Engineer: The target is 5-oxoprolinase subunit A from Pseudomonadota: MRININADIGESFGRFKVGHDEALMPMIGSANVACGMHAGDPGIMVETIRAAIANGVSIGAHPGFNDIWGFGRRQIRMRPLDLEYFVTYQIGALQALARGQGASVTHVKPHGALNNMAHIDEDYAMAIGRGIKTADPELIYVANVGSEMAKAAERLGLKVAYESYVDRVYDDDGRMRSRERPDAVIHDPQQAANQVLRFIEEKAIISSSGKRIPAQIHTFCVHGDEPTAVPVMQAVRSALHAAGIEVVPLPTLLG

The starting design is a 91-residue minibinder: GRRRRRLVYKMWLKFPNYTILLQYSVDEDDPNLITITIYVYDNDDDDEDNVRRYEKEVRKDDDDDDFDVFFYAREFLESVVDELEEERRRR

The two are predicted to dock like this:
């Protein structure tokens, strides 16, 4: 049994570090590398690429809105064509930097508000997908289970990795609970590990009420910026190991 | 009683020798009254009660469609970081 684990990496900016990149990198299969709009800069991107290579972690683009101080978590309205170009631009920037390090970009996962909007908005989901396809039709579109992004990847003929989250509570509609609620994030390592194993075993998202929402899941994400990210991921990795489940990069899993 | 505030945003940041929690909240009775809160944890200090707390209130005008809380949050955070650097240099 093989699965992917991904994390948002390279999300430092200016004078500040964000997240737990060094500690998380050895525990994931794929890195979503910030492309300089919501976080990161070219220097951080290169350092992150090098760290991913050193740890055998596949490299993907993590495009976000041009909103560094809001960390790309505020909704910004863009025309679909402008969004398409904006996504292509960010992927291309990472592709050029990765090539300079002898590596290639293999997936794309939208960040923050862009991801949340594209989950429910067909035009946004399709614009992202067209941007991905323009950059490289072999790129894997990482898409939340049940999202318009998953449908867009299929319609565009892109490889798709269906995603769920290690550290987020799910509600009965199959959606992650709003971050504005105090109970949206799972901080307890054992609870997070139990969630991941149960989603794999049940082939479903399990909501907080116990409702089973059938789903194919290829990859699980941890939010690296949370202070509990490292112990949560350690517990998840221990549980996967004990269950005989191997963590592999997305290109290995999806070809 | 005391005024109640609704937390809207938080972000953990690391700066050399410090861990910082940046937050903003909105007054429950006045949506134009925003409080930016910065908690600073010294990475060399294991005492959890030894956290520094900085606050700044900002009022959004009703007709200011260009209001951006992060303009004020950035300015406030940079001033706090400058103070921390100054203090560290004196050690």

Where does it sit?

Analyst: Its first strand and its helix face the target's Phe13–His20 loop and Trp69–Arg74 stretch, with target Glu180 and Asp225–Pro227 nearby. All structures and binding outcomes here are computed, not measured. Each variant is compared with the template, the best design so far.

Engineer: On the binder's first strand, Tyr9 touches target Gly70, and Met11 touches target Phe13, Val18 and Phe71. Helix residue Val81 meets target Arg15 and Phe16. What is the predicted effect of Tyr9Phe + Met11Gln + Val81Ala?

Analyst: Positive, so this becomes the template. Phe9 lies against target Phe71 and Arg73, Gln11 keeps Phe71 and hydrogen-bonds to Arg73, and Ala81 keeps Phe16. Binder Lys10 also gains a salt bridge to target Glu226. The added polar pairings may help, though no mutation is isolated.

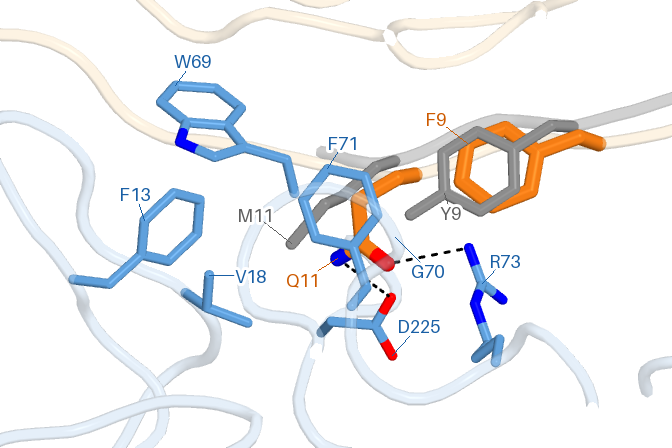
Met11Gln and Tyr9Phe near target Phe13, Val18, Phe71 and Arg73, with old side chains gray, new ones orange and target residues blue. These views use one predicted model apiece and draw its polar contacts as dashes; the text counts only contacts that most of the models share.

Engineer: Besides Phe9, the binder has Phe15 against target Arg15 and Phe16, and Phe70 against target Gly70, Phe71 and Arg74. Is Phe9Tyr + Phe15Pro + Phe70Asn expected to keep, gain or lose binding?

Analyst: Likely to lose a great deal, and no reliable complex emerges. Proline may distort the strand, and asparagine offers little nonpolar surface.

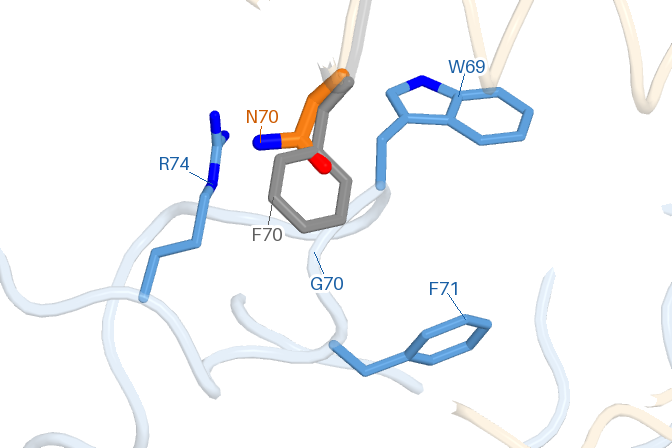
Phe70Asn beside target Trp69, Gly70, Phe71 and Arg74.

Engineer: Binder Gln11 bonds to target Arg73, Leu13 touches target Phe13 and Phe16, and Glu78 pairs with target Arg15. What does Gln11Leu + Leu13Trp + Glu78Ile do to the complex?

Analyst: It is predicted to weaken it severely, leaving the placement uncertain. Two polar partners disappear, and tryptophan may crowd the target's phenylalanines.

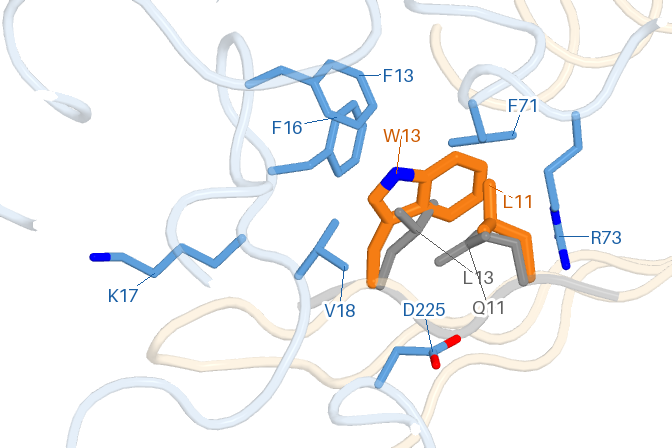
Leu13Trp and Gln11Leu overlaid on the template's pose, near target Phe13, Phe16, Phe71 and Arg73.

Engineer: Binder loop residue Asp68 forms a salt bridge with target Arg74, which binder Phe70 also touches. Should I prioritize Asp68Glu + Phe70Leu + Glu78Met?

Analyst: No, predicted binding falls sharply, without a dependable pose. Losing the ring and the charge facing target Arg15 could both matter.

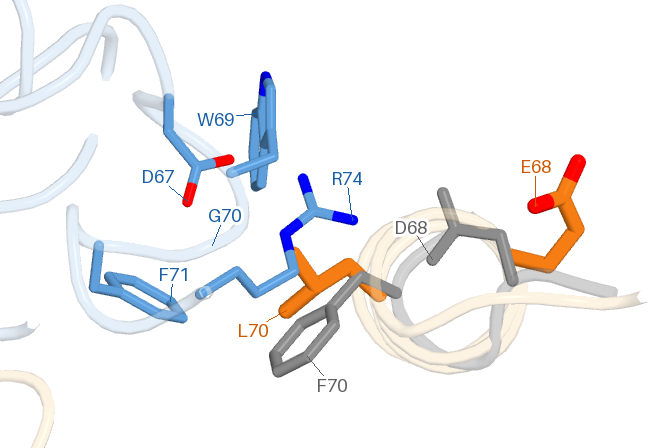
Phe70Leu and Asp68Glu overlaid on the template's pose, near target Trp69, Phe71 and Arg74.

Engineer: Binder Val8 grazes target Glu180, Lys14 bonds to the backbone of target Lys17 and Gly19 and touches His20, and loop residue Asn17 has no stable partner. Would Val8Lys + Lys14Arg + Asn17Gly be preferred over the template?

Analyst: Yes, it is predicted to bind better and becomes the template. Arg14 keeps the backbone bonds but leaves target His20. Lys8 forms a salt bridge with target Glu180 while binder Arg6 loses its own, so the contacts do not clearly explain the gain.

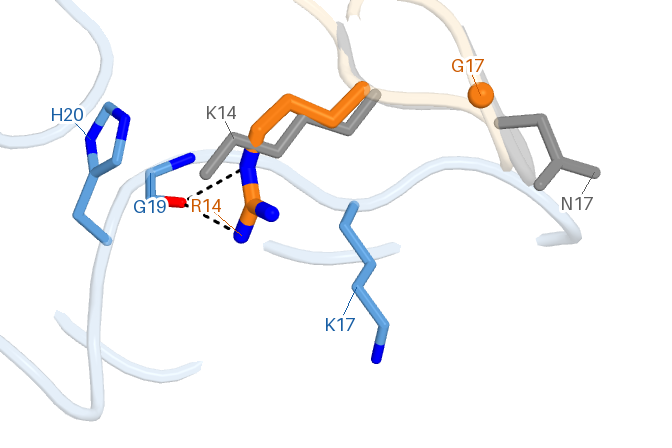
Lys14Arg and Asn17Gly near target Lys17, Gly19 and His20.

Engineer: Binder Phe15 rests on target Arg15 and Phe16, while Ser25 and Asp62 make no lasting contact. What is the predicted effect of Phe15His + Ser25Ala + Asp62Pro?

Analyst: Neutral, so the template stays. His15 hydrogen-bonds to the backbone of target Arg15 but leaves Phe16, perhaps an even trade.

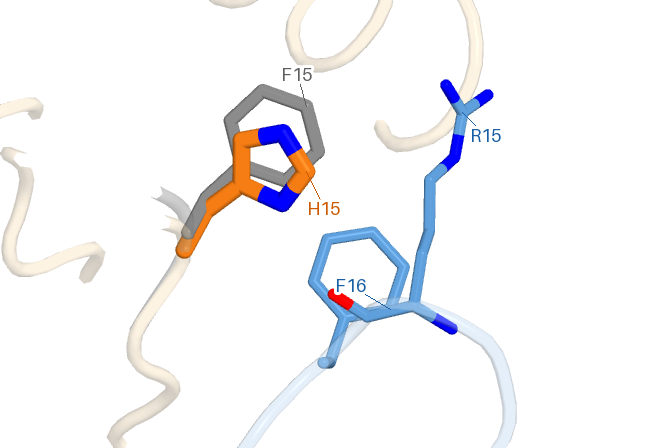
Phe15His beside target Arg15 and Phe16.

Engineer: Binder strand residues Leu33 and Val58 have no steady target partners. Is Phe15His + Leu33Asp + Val58Ile expected to keep, gain or lose binding?

Analyst: Likely to keep it, and the template stands. His15 makes the same trade, and the other two still form no steady contacts.

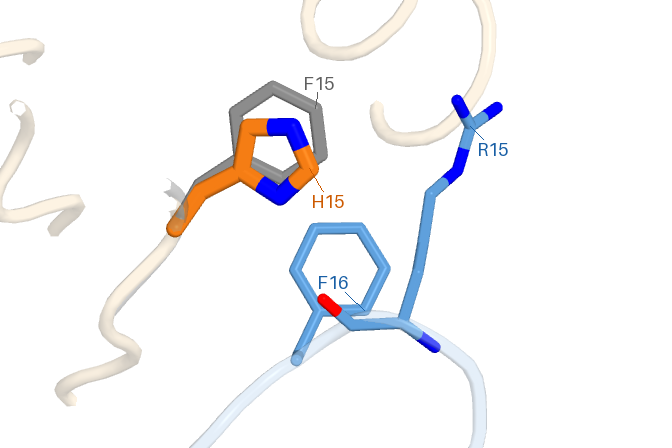
Phe15His with target Arg15 and Phe16.

Engineer: Binder Arg14 holds the target loop's backbone, binder Arg74 leans on target Trp69, and Glu78 pairs with target Arg15. What does Arg14Asn + Arg74Tyr + Glu78Arg do to the complex?

Analyst: It weakens it greatly in the prediction. Asn14 and Tyr74 preserve their contacts, but Arg78 puts a positive charge beside target Arg15, making repulsion the likeliest reason.

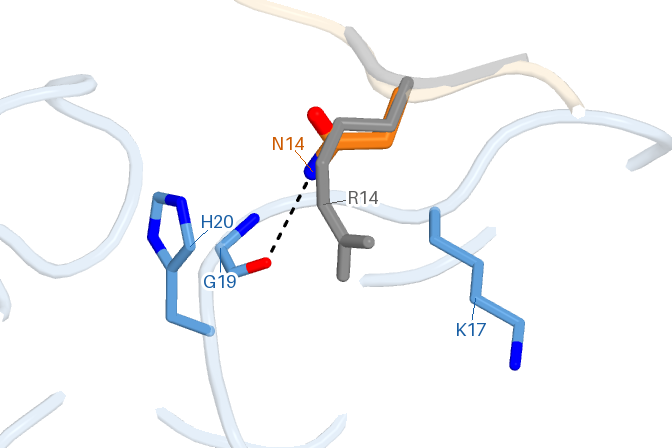
Arg14Asn near target Lys17, Gly19 and His20.

Engineer: Binder Trp12 covers target Asp225–Pro227 and hydrogen-bonds to Glu226, Leu13 meets the target loop's phenylalanines, and Asp82 pairs with target Arg15. Should I prioritize Trp12Leu + Leu13Ile + Asp82Val?

Analyst: No, expected binding drops steeply, with no trustworthy pose. A broad ring and a salt bridge go together, and isoleucine's branching may fit poorly.

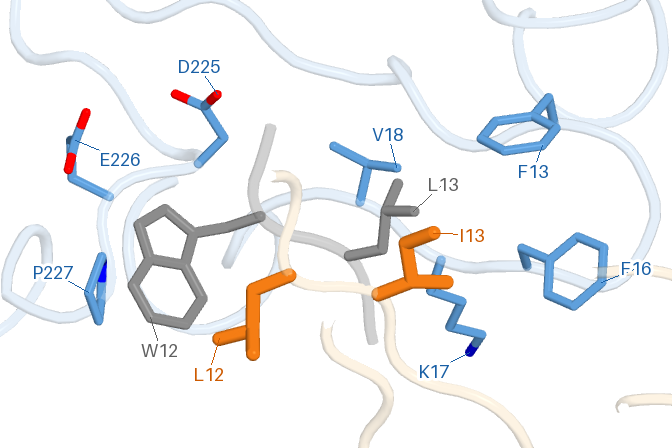
Trp12Leu and Leu13Ile near target Phe13, Phe16 and Asp225–Pro227.

Engineer: Binder Tyr41, on the third strand, and Phe71 and Ala73, on the helix, have no consistent target contact. Would Tyr41Lys + Phe71Asp + Ala73Val be preferred over the template?

Analyst: Yes, predicted binding improves, and all three carry forward. None gains a steady contact, so the interface does not explain it.

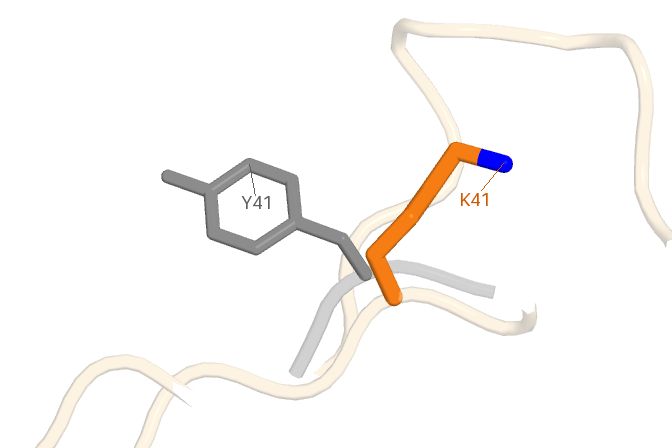
Tyr41Lys, with no target residue close enough to draw.

Engineer: Binder Trp12 still covers target Asp225–Pro227, Phe70 touches target Trp69, Gly70 and Arg74, and Ala81 touches target Phe16. What is the predicted effect of Trp12Arg + Phe70Tyr + Ala81Asp?

Analyst: Strongly negative. Tyr70 keeps its contacts, but Arg12 retains only target Pro227. Asp81 pairs with target Arg15 while binder Glu78 loses that partner and Trp69. The new salt bridge may simply displace a more useful one.

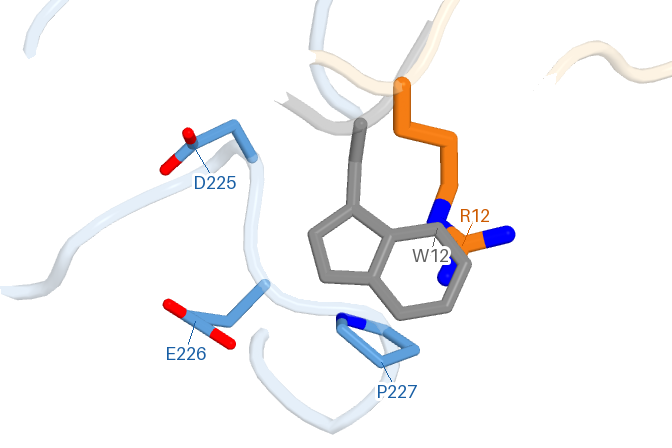
Trp12Arg beside target Asp225, Glu226 and Pro227.

Engineer: Next to binder Phe15, loop residue Pro16 only brushes target Arg15, and Asp62 remains unpartnered. Is Phe15His + Pro16Glu + Asp62Pro expected to keep, gain or lose binding?

Analyst: Likely to gain, making it the template. His15 now bonds to target Arg15's backbone while keeping Phe16, and Glu16 and Pro62 make no stable contact. His15 and Pro62 appear in an earlier neutral variant, so Glu16 may help position the histidine, but the template differs too.

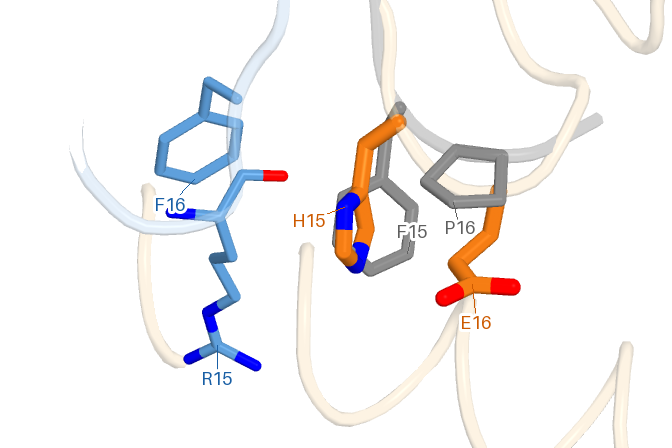
Phe15His and Pro16Glu near target Arg15 and Phe16.

Engineer: Binder Leu7 skims target Glu180, Leu13 touches target Phe13 and Phe16, and Phe70 spans target Trp69, Gly70 and Arg74. What does Leu7Ser + Leu13Phe + Phe70Val do to the complex?

Analyst: It is predicted to weaken it. Ser7 still skims Glu180, and the new phenylalanine adds target Val18, but Val70 loses target Gly70. The smaller valine may cover that patch too poorly.

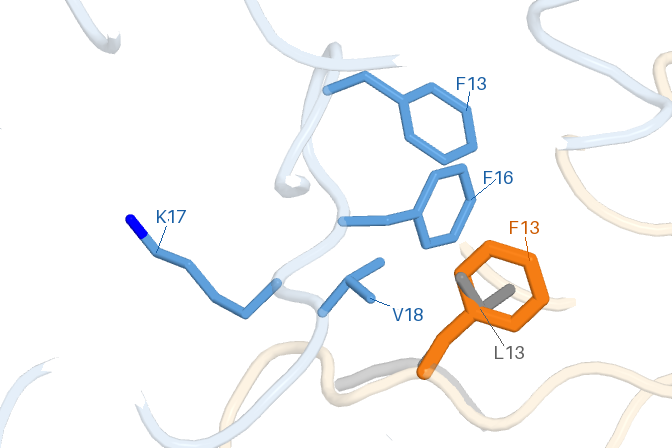
Leu13Phe among target Phe13, Phe16, Lys17 and Val18.

Engineer: Binder Asp68 pairs with target Arg74, binder Arg74 touches target Trp69, and Glu85 pairs with target Arg15. Should I prioritize Asp68Glu + Arg74His + Glu85Thr?

Analyst: No, computed binding falls a long way. His74 keeps target Trp69, but Glu68 loses its partner and Thr85 only hydrogen-bonds to target Arg15. The two lost salt bridges are a plausible cause.

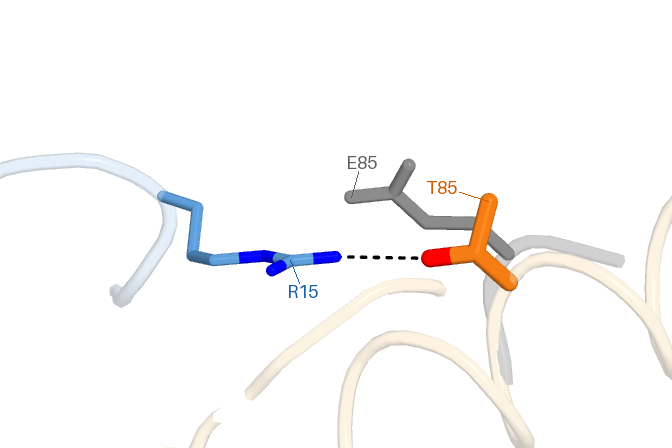
Glu85Thr beside target Arg15.

Engineer: Which design comes out best?

Analyst: The template that adds Phe15His + Pro16Glu + Asp62Pro, with a confidently modelled interface and far better predicted binding than the start: GRRRRRLKFKQWLRHEGYTILLQYSVDEDDPNLITITIYVKDNDDDDEDNVRRYEKEVRKDPDDDDFDVFDYVREFLESVADELEEERRRR

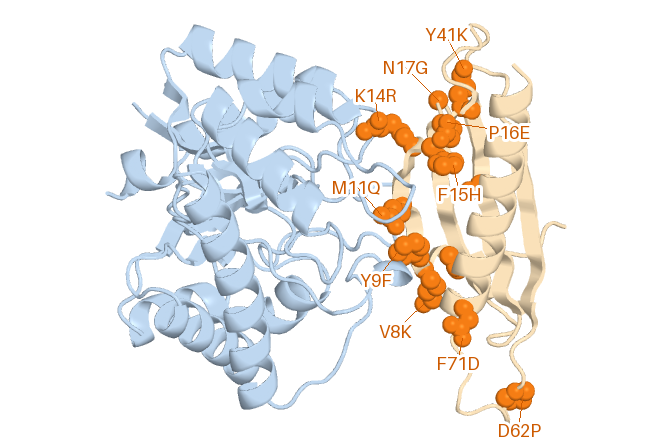
The final complex, with the target pale blue, the binder pale orange and side chains that differ from the start as orange spheres.

Engineer: What does this target want from a binder?

Analyst: The predictions favor acidic binder residues facing its arginines: Glu78, Asp82 and Glu85 around target Arg15, and Asp68 at target Arg74. They favor binder Trp12 over target Asp225–Pro227, Leu13 against target Phe13 and Phe16, and Phe70 by target Trp69. The first strand also supplies Lys8 for target Glu180, Phe9 and Gln11 for target Phe71, and Arg14 and His15 for bonds to the target loop's backbone, while a small Ala81 suits the helix.

Avoid positive charge near target Arg15, lengthening binder Asp68, and replacing binder Trp12, Leu13, Phe70 or Glu78. Every variant that does so is predicted to lose binding, though each carries several mutations, so individual blame remains an inference.